A lysine on one strand of the target, a STAS/SEC14 domain-containing protein from Flavobacteriaceae, stood out at the binding site: the starting antibody Fv met it with a salt bridge, hydrogen bonds and an aromatic ring. All structures and binding outcomes described here were predicted by computer rather than measured in a laboratory.

Target sequence: MTALDTTHTLIKAYELDFGYIEIYPKFAIGVINDSIDLSLENLSDLTSIADMHFRNKDFAYISLRKNSYAINPVLYNYIREIDNLTKMAIVSDKELYKHNFKIEKYFYGKEMKFFKSIESAVEWVID

Starting antibody: VH: QITLKESGPTLVKPTQTLTLTCTVSGFDLTSYLLHWIRQPPGKALEWLGVILGPTPLGYNAAFMSRLTITKDNSKNQVVLTMNNMDPVDTATYYCAREDGDFFGVDYWGQGTLVTVSS VL: DIQMTQSPSSLSASVGDRVTITCKASQDIYIELAWYQQKPGKAPKLLIYDASKLETGVPDRFSGSGYGTDFTFTISSLQPEDIATYFCQQGLYPRITFGQGTKLEIK

Backbone model:
């Protein structure tokens, strides 16, 4: 699965049982599978992958919300402790996600923005 | 010196549980993907599973009901447990390392032959 | 699961010949493909990573190419020490599979 055109160099892709992650030099894109209730164990897999690829450098994460899934906002207590995660982008073309975004941003409490397209999110995280 | 070494029993009876330990040195276990892979005599390699964090990233679906992979970073060890062994599980078992920056398993243990027979 | 079709299953060639082996994936795997050499009784040895990049210490007569679904491994001038089984590995985790291998012999 490719979330971007060929102008960005993909380093490694992961197809986990709860979602899909693409690793780029300065950012990662994640897609969570439909009907997933994201758990601490899933988050541990994601943070282990990010630590392996981005140890000792800043990175951004783009959450591409193609599917319906639930995230417990308190998971952001753990995510905000990732010091080198400097930007968080949420991408969805669905109006319902704007309400969820406000809740998630409140719990995250760090730099987070909502985008309607993956292209605009990438422009922001590279910038 | 990067090394990986498999240890454990070389003969197991049918229905018994196999436990193999991979002991590594020369690299930080938290920074690399660790695989278990086996090869039945004269046959192709079969991937069993991979671990990076505290729990496996995945198992081969054909074996997942019988497999557990665990890791102890303080001991530099990764452990494979495979339940209900059968003679068809006779194989050389390898642990192997993969660098996250590229696709390819760059360091392999020498392997240990496990024979399952009564 | 992603299926790999590796061909040929065996081949014989003379010293100095160009040898080509192919792997075809059942779906797009980008460049997540590696090539290995295995001699009897030994662990596999990584030759090519990321489909086309040569591992350290591997002679430059070995090469790989391709992306997406069609991948090629080449030995430009076969040497006697190249007698072995060669196979590809591909994967998007946890969907990792190995090709069945190509047994290479010198005639």
């Amino acid at each position: 699965m490719t979330a971007l055109d060929t102008t960005h160099t993909l380093i490694k892709a992961y197809e986990l049982d709860f979602g899909y992650i693409e690793i780029y030099p300065k950012f990662a894109i994640g897609v969570i599978n439909d009907s997933i209730d994201l758990s601490l164990e899933n988050l541990s897999d994601l943070t282990s992958i990010a630590d392996m690829h981005f140890r000792n450098k800043d990175f951004a994460y783009i959450s591409l919300r193609k599917n319906s899934y639930a995230i417990n906002p308190v998971l952001y207590n753990y995510i905000r402790e990732i010091d080198n995660l400097t930007k968080m982008a949420i991408v969805s073309d669905k109006e319902l996600y704007k309400h969820n975004f406000k809740i998630e941003k409140y719990f995250y409490g760090k730099e987070m923005k909502f985008f309607k397209s993956i292209e605009s999110a990438v422009e922001w995280v590279i910038d | 010196q990067i090394t990986l070494k498999e240890s454990g029993p070389t003969l197991v009876k049918p229905t018994q549980t196999l436990t193999l330990t991979c002991t590594v040195s020369g690299f930080d276990l938290t920074s690399y993907l660790l695989h278990w892979i086996r090869q039945p005599p004269g046959k192709a390699l079969e991937w069993l599973g991979v671990i990076l964090g505290p729990t496996p990233l995945g198992y081969n679906a054909a074996f997942m009901s019988r497999l557990t992979i665990t890791k102890d970073n303080s001991k530099n060890q990764v452990v494979l447990t495979m339940n209900n062994m059968d003679p068809v599980d006779t194989a050389t078992y390898y642990c192997a390392r993969e660098d996250g920056d590229f696709f390819g398993v760059d360091y392999w243990g020498q392997g240990t032959l496990v024979t399952v027979s009564s | 699961d992603i299926q790999m079709t590796q061909s040929p299953s065996s081949l014989s060639a003379s010293v100095g010949d160009r040898v080509t082996i192919t792997c075809k994936a059942s779906q797009d795997i980008y460049i997540e493909l590696a090539w290995y050499q295995q001699k009897p009784g030994k662990a596999p040895k990584l030759l090519i990573y990321d489909a086309s990049k040569l591992e350290t210490g591997v002679p430059d007569r070995f090469s790989g190419s391709g992306y997406g679904t069609d991948f090629t491994f080449t030995i430009s001038s076969l040497q006697p020490e190249d007698i072995a089984t060669y196979f590809c590995q591909q994967g998007l985790y946890p969907r990792i599979t190995f090709g069945q291998g190509t047994k290479l012999e010198i005639k």

Antibody residues are marked HC (heavy chain) or LC (light chain), unmarked residues belong to the target, and numbering is sequential along each chain. The lysine, K12, paired with HC E98. Light-chain loops lay along L10 to L16, while HC L33 and HC L52 covered a helical patch around M52. Each mutant was compared with the parent sequence, meaning the best design up to that point.

## Mutant 1: LC I31→D

LC I31→D, in CDR-L1, ranked far worse than the parent sequence. The isoleucine had no consistent target contact, and the mutant could not be placed reliably, so contacts did not explain the loss. A charge in place of a hydrophobic side chain may have disturbed the loop itself.

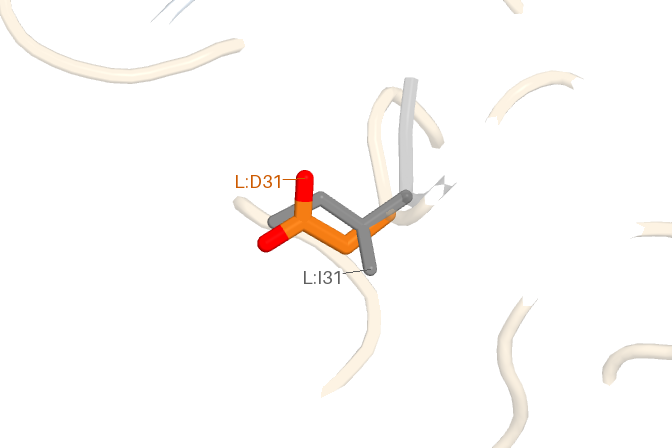
LC I31→D, with the old side chain gray and the new one orange; target residues, blue in other close-ups, were too distant to draw. Dashes in these pictures mark polar contacts in a single prediction; the text follows the consensus of the predictions, so the two can differ.

## Mutant 2: HC S31→D

HC S31→D, in CDR-H1, was inferior by the score. The serine had hydrogen-bonded to R55. Aspartate could in principle pair with that arginine, but no dependable model of the complex emerged to support such a salt bridge.

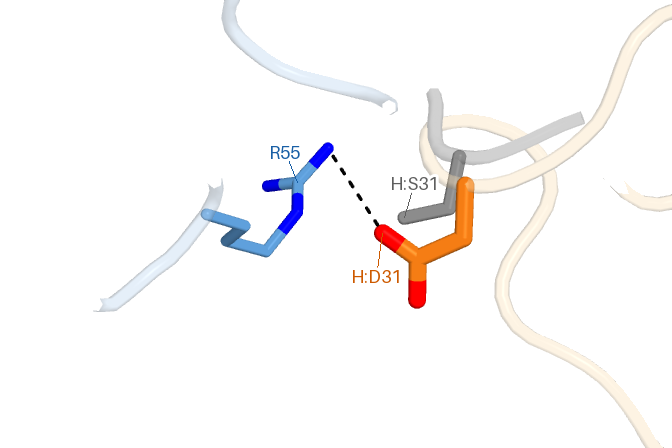
HC S31→D beside target R55.

## Mutant 3: HC G100→P

In CDR-H3, HC G100→P was predicted to be severely damaging. The glycine had only grazed K12, M52 and H53, and the mutant's placement was uncertain. Proline restricts the backbone and may have prevented a loop shape that glycine allowed.

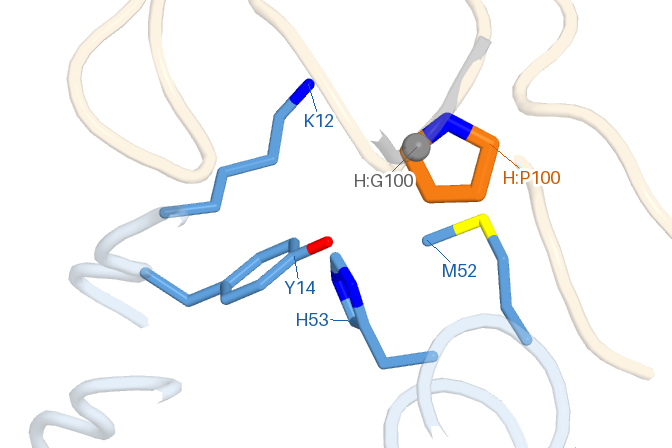
HC G100→P laid onto the parent's pose, with target K12, Y14, M52 and H53.

## Mutant 4: HC T30→D

The CDR-H1 substitution HC T30→D ranked much worse. Threonine had made slight contact with R55, while the mutant had no trustworthy binding geometry. As at the neighboring position, putting an acid near this arginine brought no benefit.

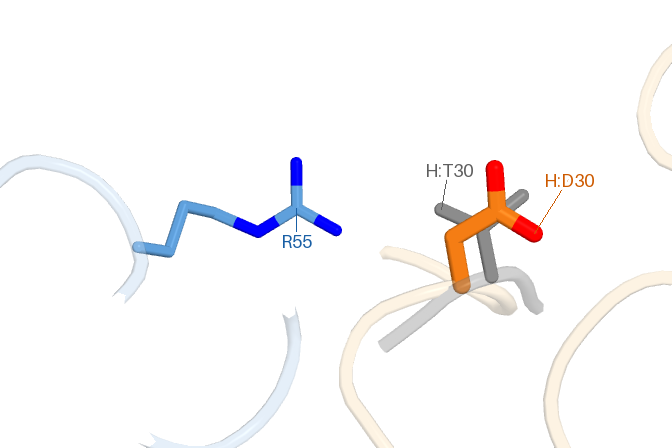
HC T30→D near target R55.

## Mutant 5: HC G100→I, HC D101→Y, LC E32→Y

Together, HC G100→I, HC D101→Y and LC E32→Y were far inferior by the score. Both CDR-H3 residues had lightly touched the surface around H53, and LC E32 in CDR-L1 had hydrogen-bonded to the A13 backbone. Added bulk may have crowded the interface, but the complex was poorly defined and no single substitution could be blamed.

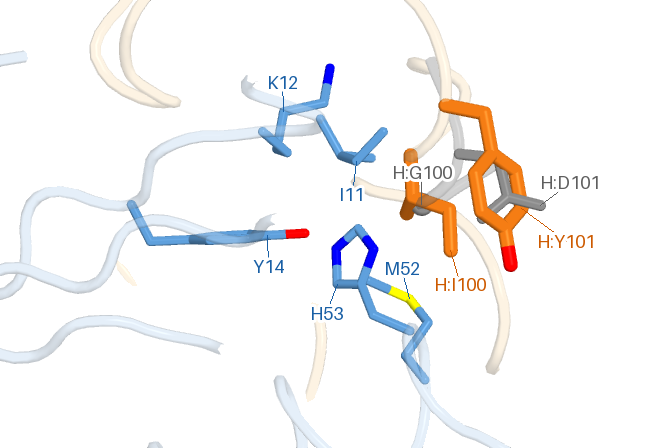
HC G100→I and HC D101→Y with target I11, K12, Y14, M52 and H53.

## Mutant 6: HC P56→N

A large drop in rank followed HC P56→N in CDR-H2. The proline had merely brushed D45, and the new contacts could not be established. Its ring may have mattered more for shaping the loop than for touching the target.

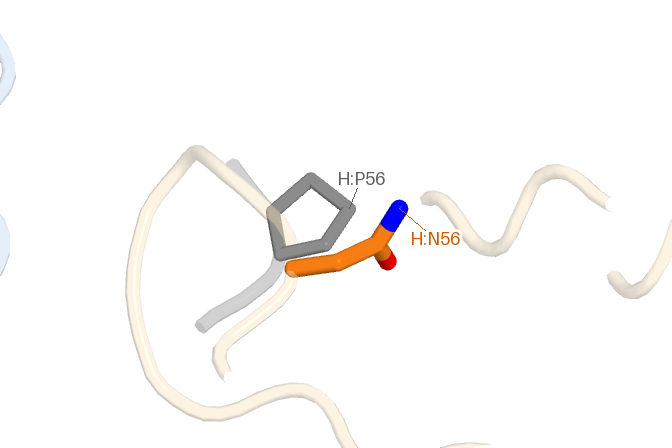
HC P56→N, with no target residue near enough to draw.

## Mutant 7: HC G53→L

HC G53→L, also in CDR-H2, was predicted to be highly damaging. Glycine had sat just against S48 on the target helix. The mutant gave no reliable complex, possibly because there was little room for a side chain here.

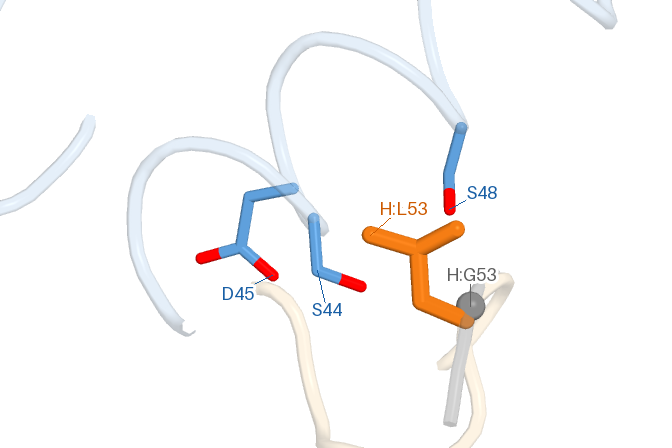
HC G53→L laid onto the parent's pose, with target S44, D45 and S48.

## Mutant 8: LC Y93→R

LC Y93→R, in CDR-L3, ranked worse, leaving the starting antibody still the parent sequence. Tyrosine had rested against K12 and Y14 and shared a backbone hydrogen bond with E15. The arginine's position was unresolved, but exchanging an aromatic ring for a positive charge beside K12 was plausibly unfavorable.

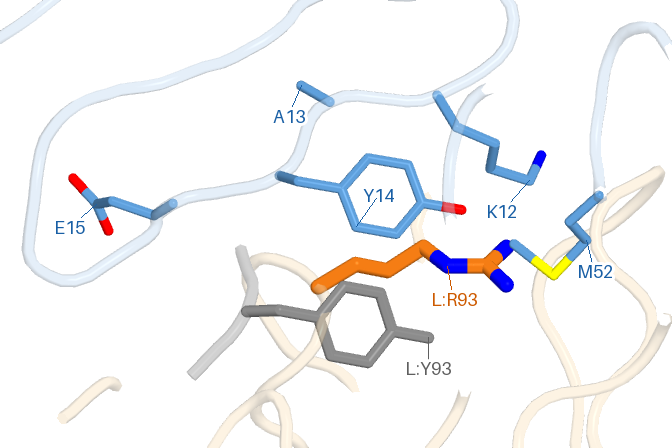
LC Y93→R with target K12, A13, Y14, E15 and M52.

## Mutant 9: LC E32→S

LC E32→S was predicted to be advantageous and entered the parent sequence. The glutamate's hydrogen bond to the A13 backbone disappeared, and serine made no lasting contact of its own. Elsewhere, HC P54 settled against S44 and D45, and HC T55 gained a backbone hydrogen bond to D45. Meanwhile, HC L57 left D45, and HC D99 and HC F102 lost their backbone hydrogen bonds to K12. The smaller, neutral residue may have let the antibody reseat toward the helix.

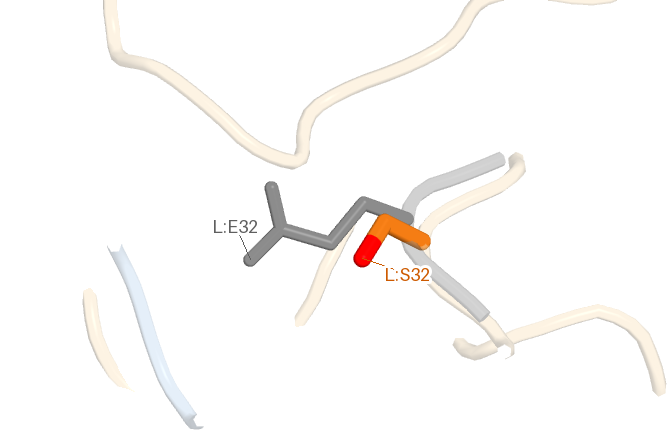
LC E32→S, with the old binder laid onto the new pose and no target residue close enough to draw.

## Mutant 10: LC P94→T

LC P94→T, in CDR-L3, was superior by the score and was carried forward. Proline had lain against K12 and Y14, whereas threonine formed a backbone-to-backbone hydrogen bond with A13 and also bonded to the E15 backbone. HC L57 gained packing with L16, D45 and I49. Unlike proline, threonine has a backbone NH and a hydroxyl, which probably suited the polar backbone groups of the target strand.

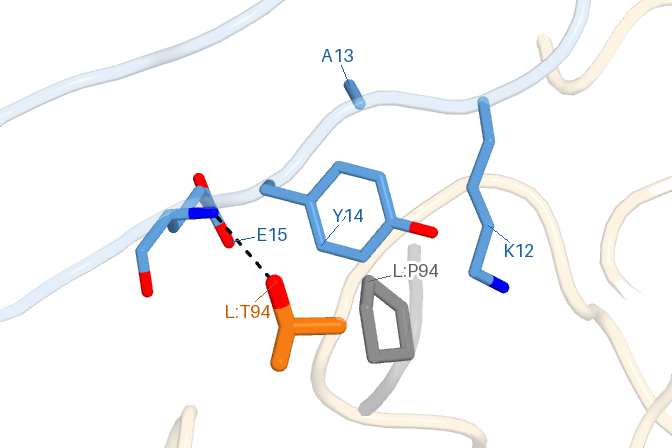
LC P94→T alongside target K12, A13, Y14 and E15.

## Mutant 11: LC Y30→F

The CDR-L1 substitution LC Y30→F ranked worse than the updated parent sequence. Both rings leaned on L10, and the mutant even gained a salt bridge between HC D99 and R55. The tyrosine hydroxyl seemed useful, but the contacts did not show why.

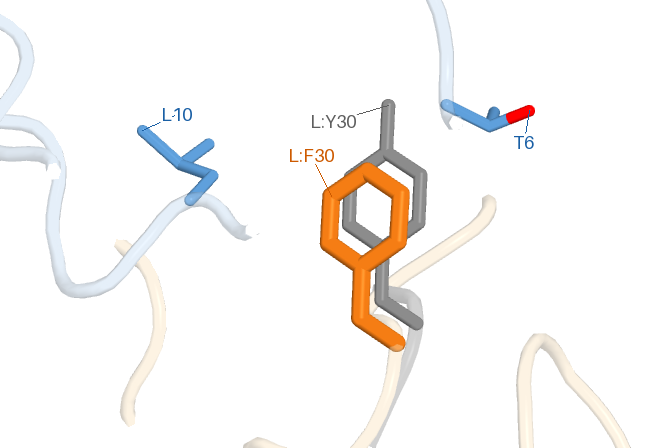
LC Y30→F with target T6 and L10.

## Mutant 12: HC L33→F, HC G53→E, HC F103→Y

Combining HC L33→F, HC G53→E and HC F103→Y, one in each heavy-chain CDR, was predicted to be very damaging. Previously, HC L33 had packed against K12 and M52, HC G53 had skimmed D45 and S48, and HC F103 had covered I11. The mutant had no convincing bound arrangement. Crowding or repulsion from D45 could have contributed, though the three effects were not separable.

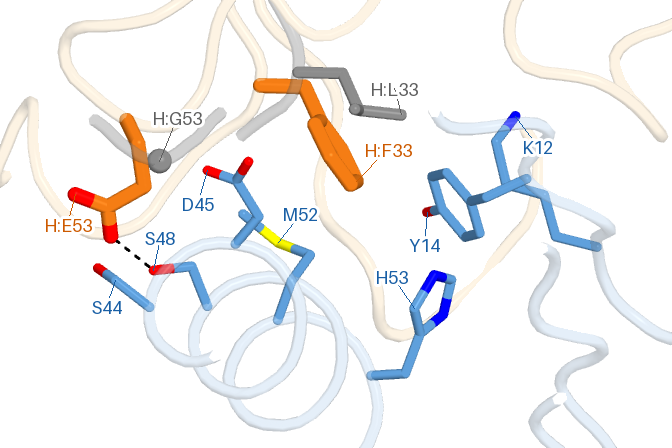
HC L33→F and HC G53→E with target residues including K12, D45, S48 and M52.

## Mutant 13: HC S31→G, HC G100→P, LC T94→S

The mutant carrying HC S31→G, HC G100→P and LC T94→S ranked far worse. These positions lost their hydrogen bonds to R55, to H53, and to A13 and E15, respectively. Instead, glycine grazed M52 and R55, proline met M52, and serine rested on Y14.

Hydrogen bonds from CDR-H3 to K12 returned and LC Y30 bonded to the L10 backbone, but HC P54 lost S44 and D45, and HC T55 lost its bond to D45. The proline was a reasonable suspect, having been damaging alone in an earlier parent, although this mutant did not isolate it.

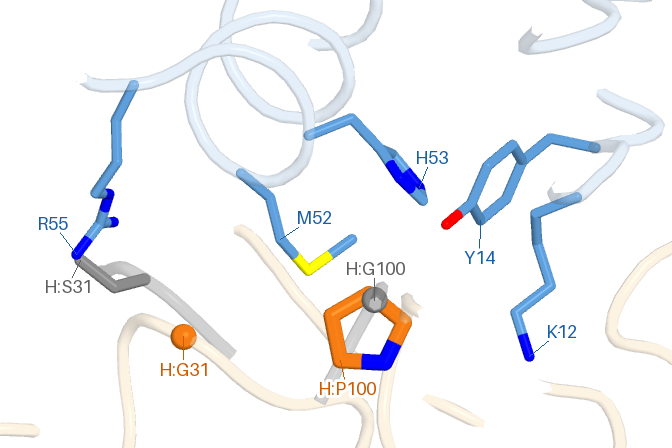
HC G100→P and HC S31→G with target K12, Y14, M52, H53 and R55.

## Mutant 14: HC F102→N, HC F103→M, LC L33→V

HC F102→N, HC F103→M and LC L33→V together ranked better, and all three joined the parent sequence. In CDR-H3, HC F103 had contacted only I11, while methionine reached I11, K12 and H53. The other two positions had no steady contact before or after, and HC G100 lost its backbone hydrogen bond to H53. Flexible methionine may have fitted this surface better than a rigid ring, but the credit belonged to the set.

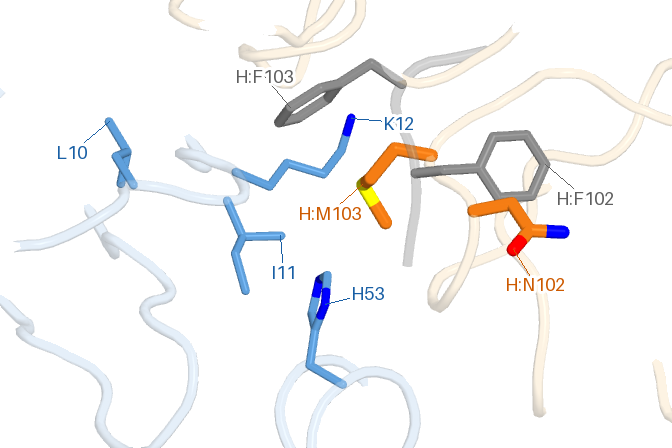
HC F103→M and HC F102→N with target L10, I11, K12 and H53.

## Mutant 15: HC L52→F

HC L52→F, in CDR-H2, was greatly inferior by the score and was not kept. Phenylalanine touched S48, I49 and M52 just as leucine had, but HC P54 came away from E41, S44 and D45. New contacts from LC Y30 to T9 and from LC S32 to the I11 backbone apparently did not compensate. The larger ring may have levered its loop off the helix.

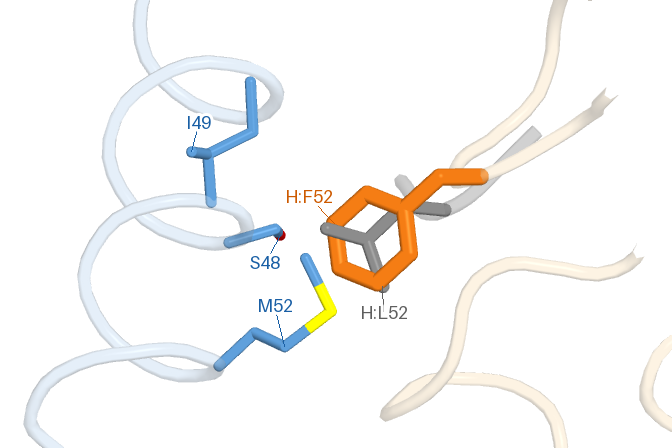
HC L52→F against target S48, I49 and M52.

## The best design and its lessons

Mutant 14 was the best overall, ranking far better than the start, with a confidently predicted interface. It carried LC E32→S, LC L33→V, LC P94→T, HC F102→N and HC F103→M.

Final antibody: VH: QITLKESGPTLVKPTQTLTLTCTVSGFDLTSYLLHWIRQPPGKALEWLGVILGPTPLGYNAAFMSRLTITKDNSKNQVVLTMNNMDPVDTATYYCAREDGDNMGVDYWGQGTLVTVSS VL: DIQMTQSPSSLSASVGDRVTITCKASQDIYISVAWYQQKPGKAPKLLIYDASKLETGVPDRFSGSGYGTDFTFTISSLQPEDIATYFCQQGLYTRITFGQGTKLEIK

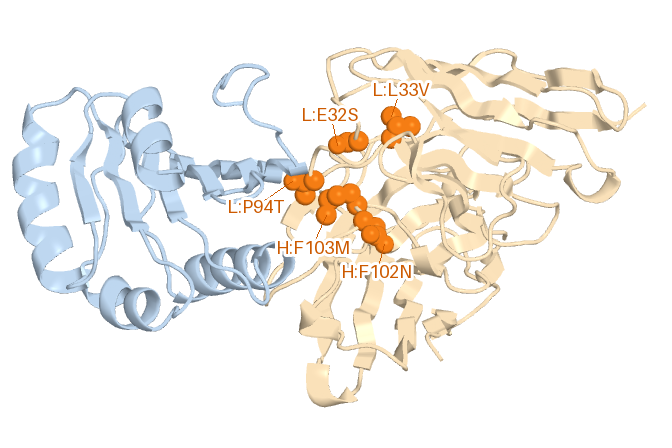
The final complex, with the target pale blue, the antibody pale orange and side chains differing from the start as orange spheres.

Along the target strand, the predictions favored backbone pairing: LC L92 and LC T94 both hydrogen-bonded with A13, and threonine was preferred to proline at the latter position. They also favored a small, neutral residue at LC 32, and tyrosines at LC 30, against L10, and LC 93, against A13 and E15. K12 was held by the acidic HC E98 and the backbone of LC G91, with the flexible, hydrophobic HC M103 alongside.

On the helix, the favored design used leucines at HC 33, HC 52 and HC 57 to cover I49 and M52, while HC P54 and HC T55 engaged E41, S44 and D45. The predictions supported keeping glycine at HC 53 and HC 100 and proline at HC 56. They argued against phenylalanine at HC 52, arginine at LC 93, and aspartate at HC 30, HC 31 or LC 31, even where a nearby target arginine made an acid look attractive.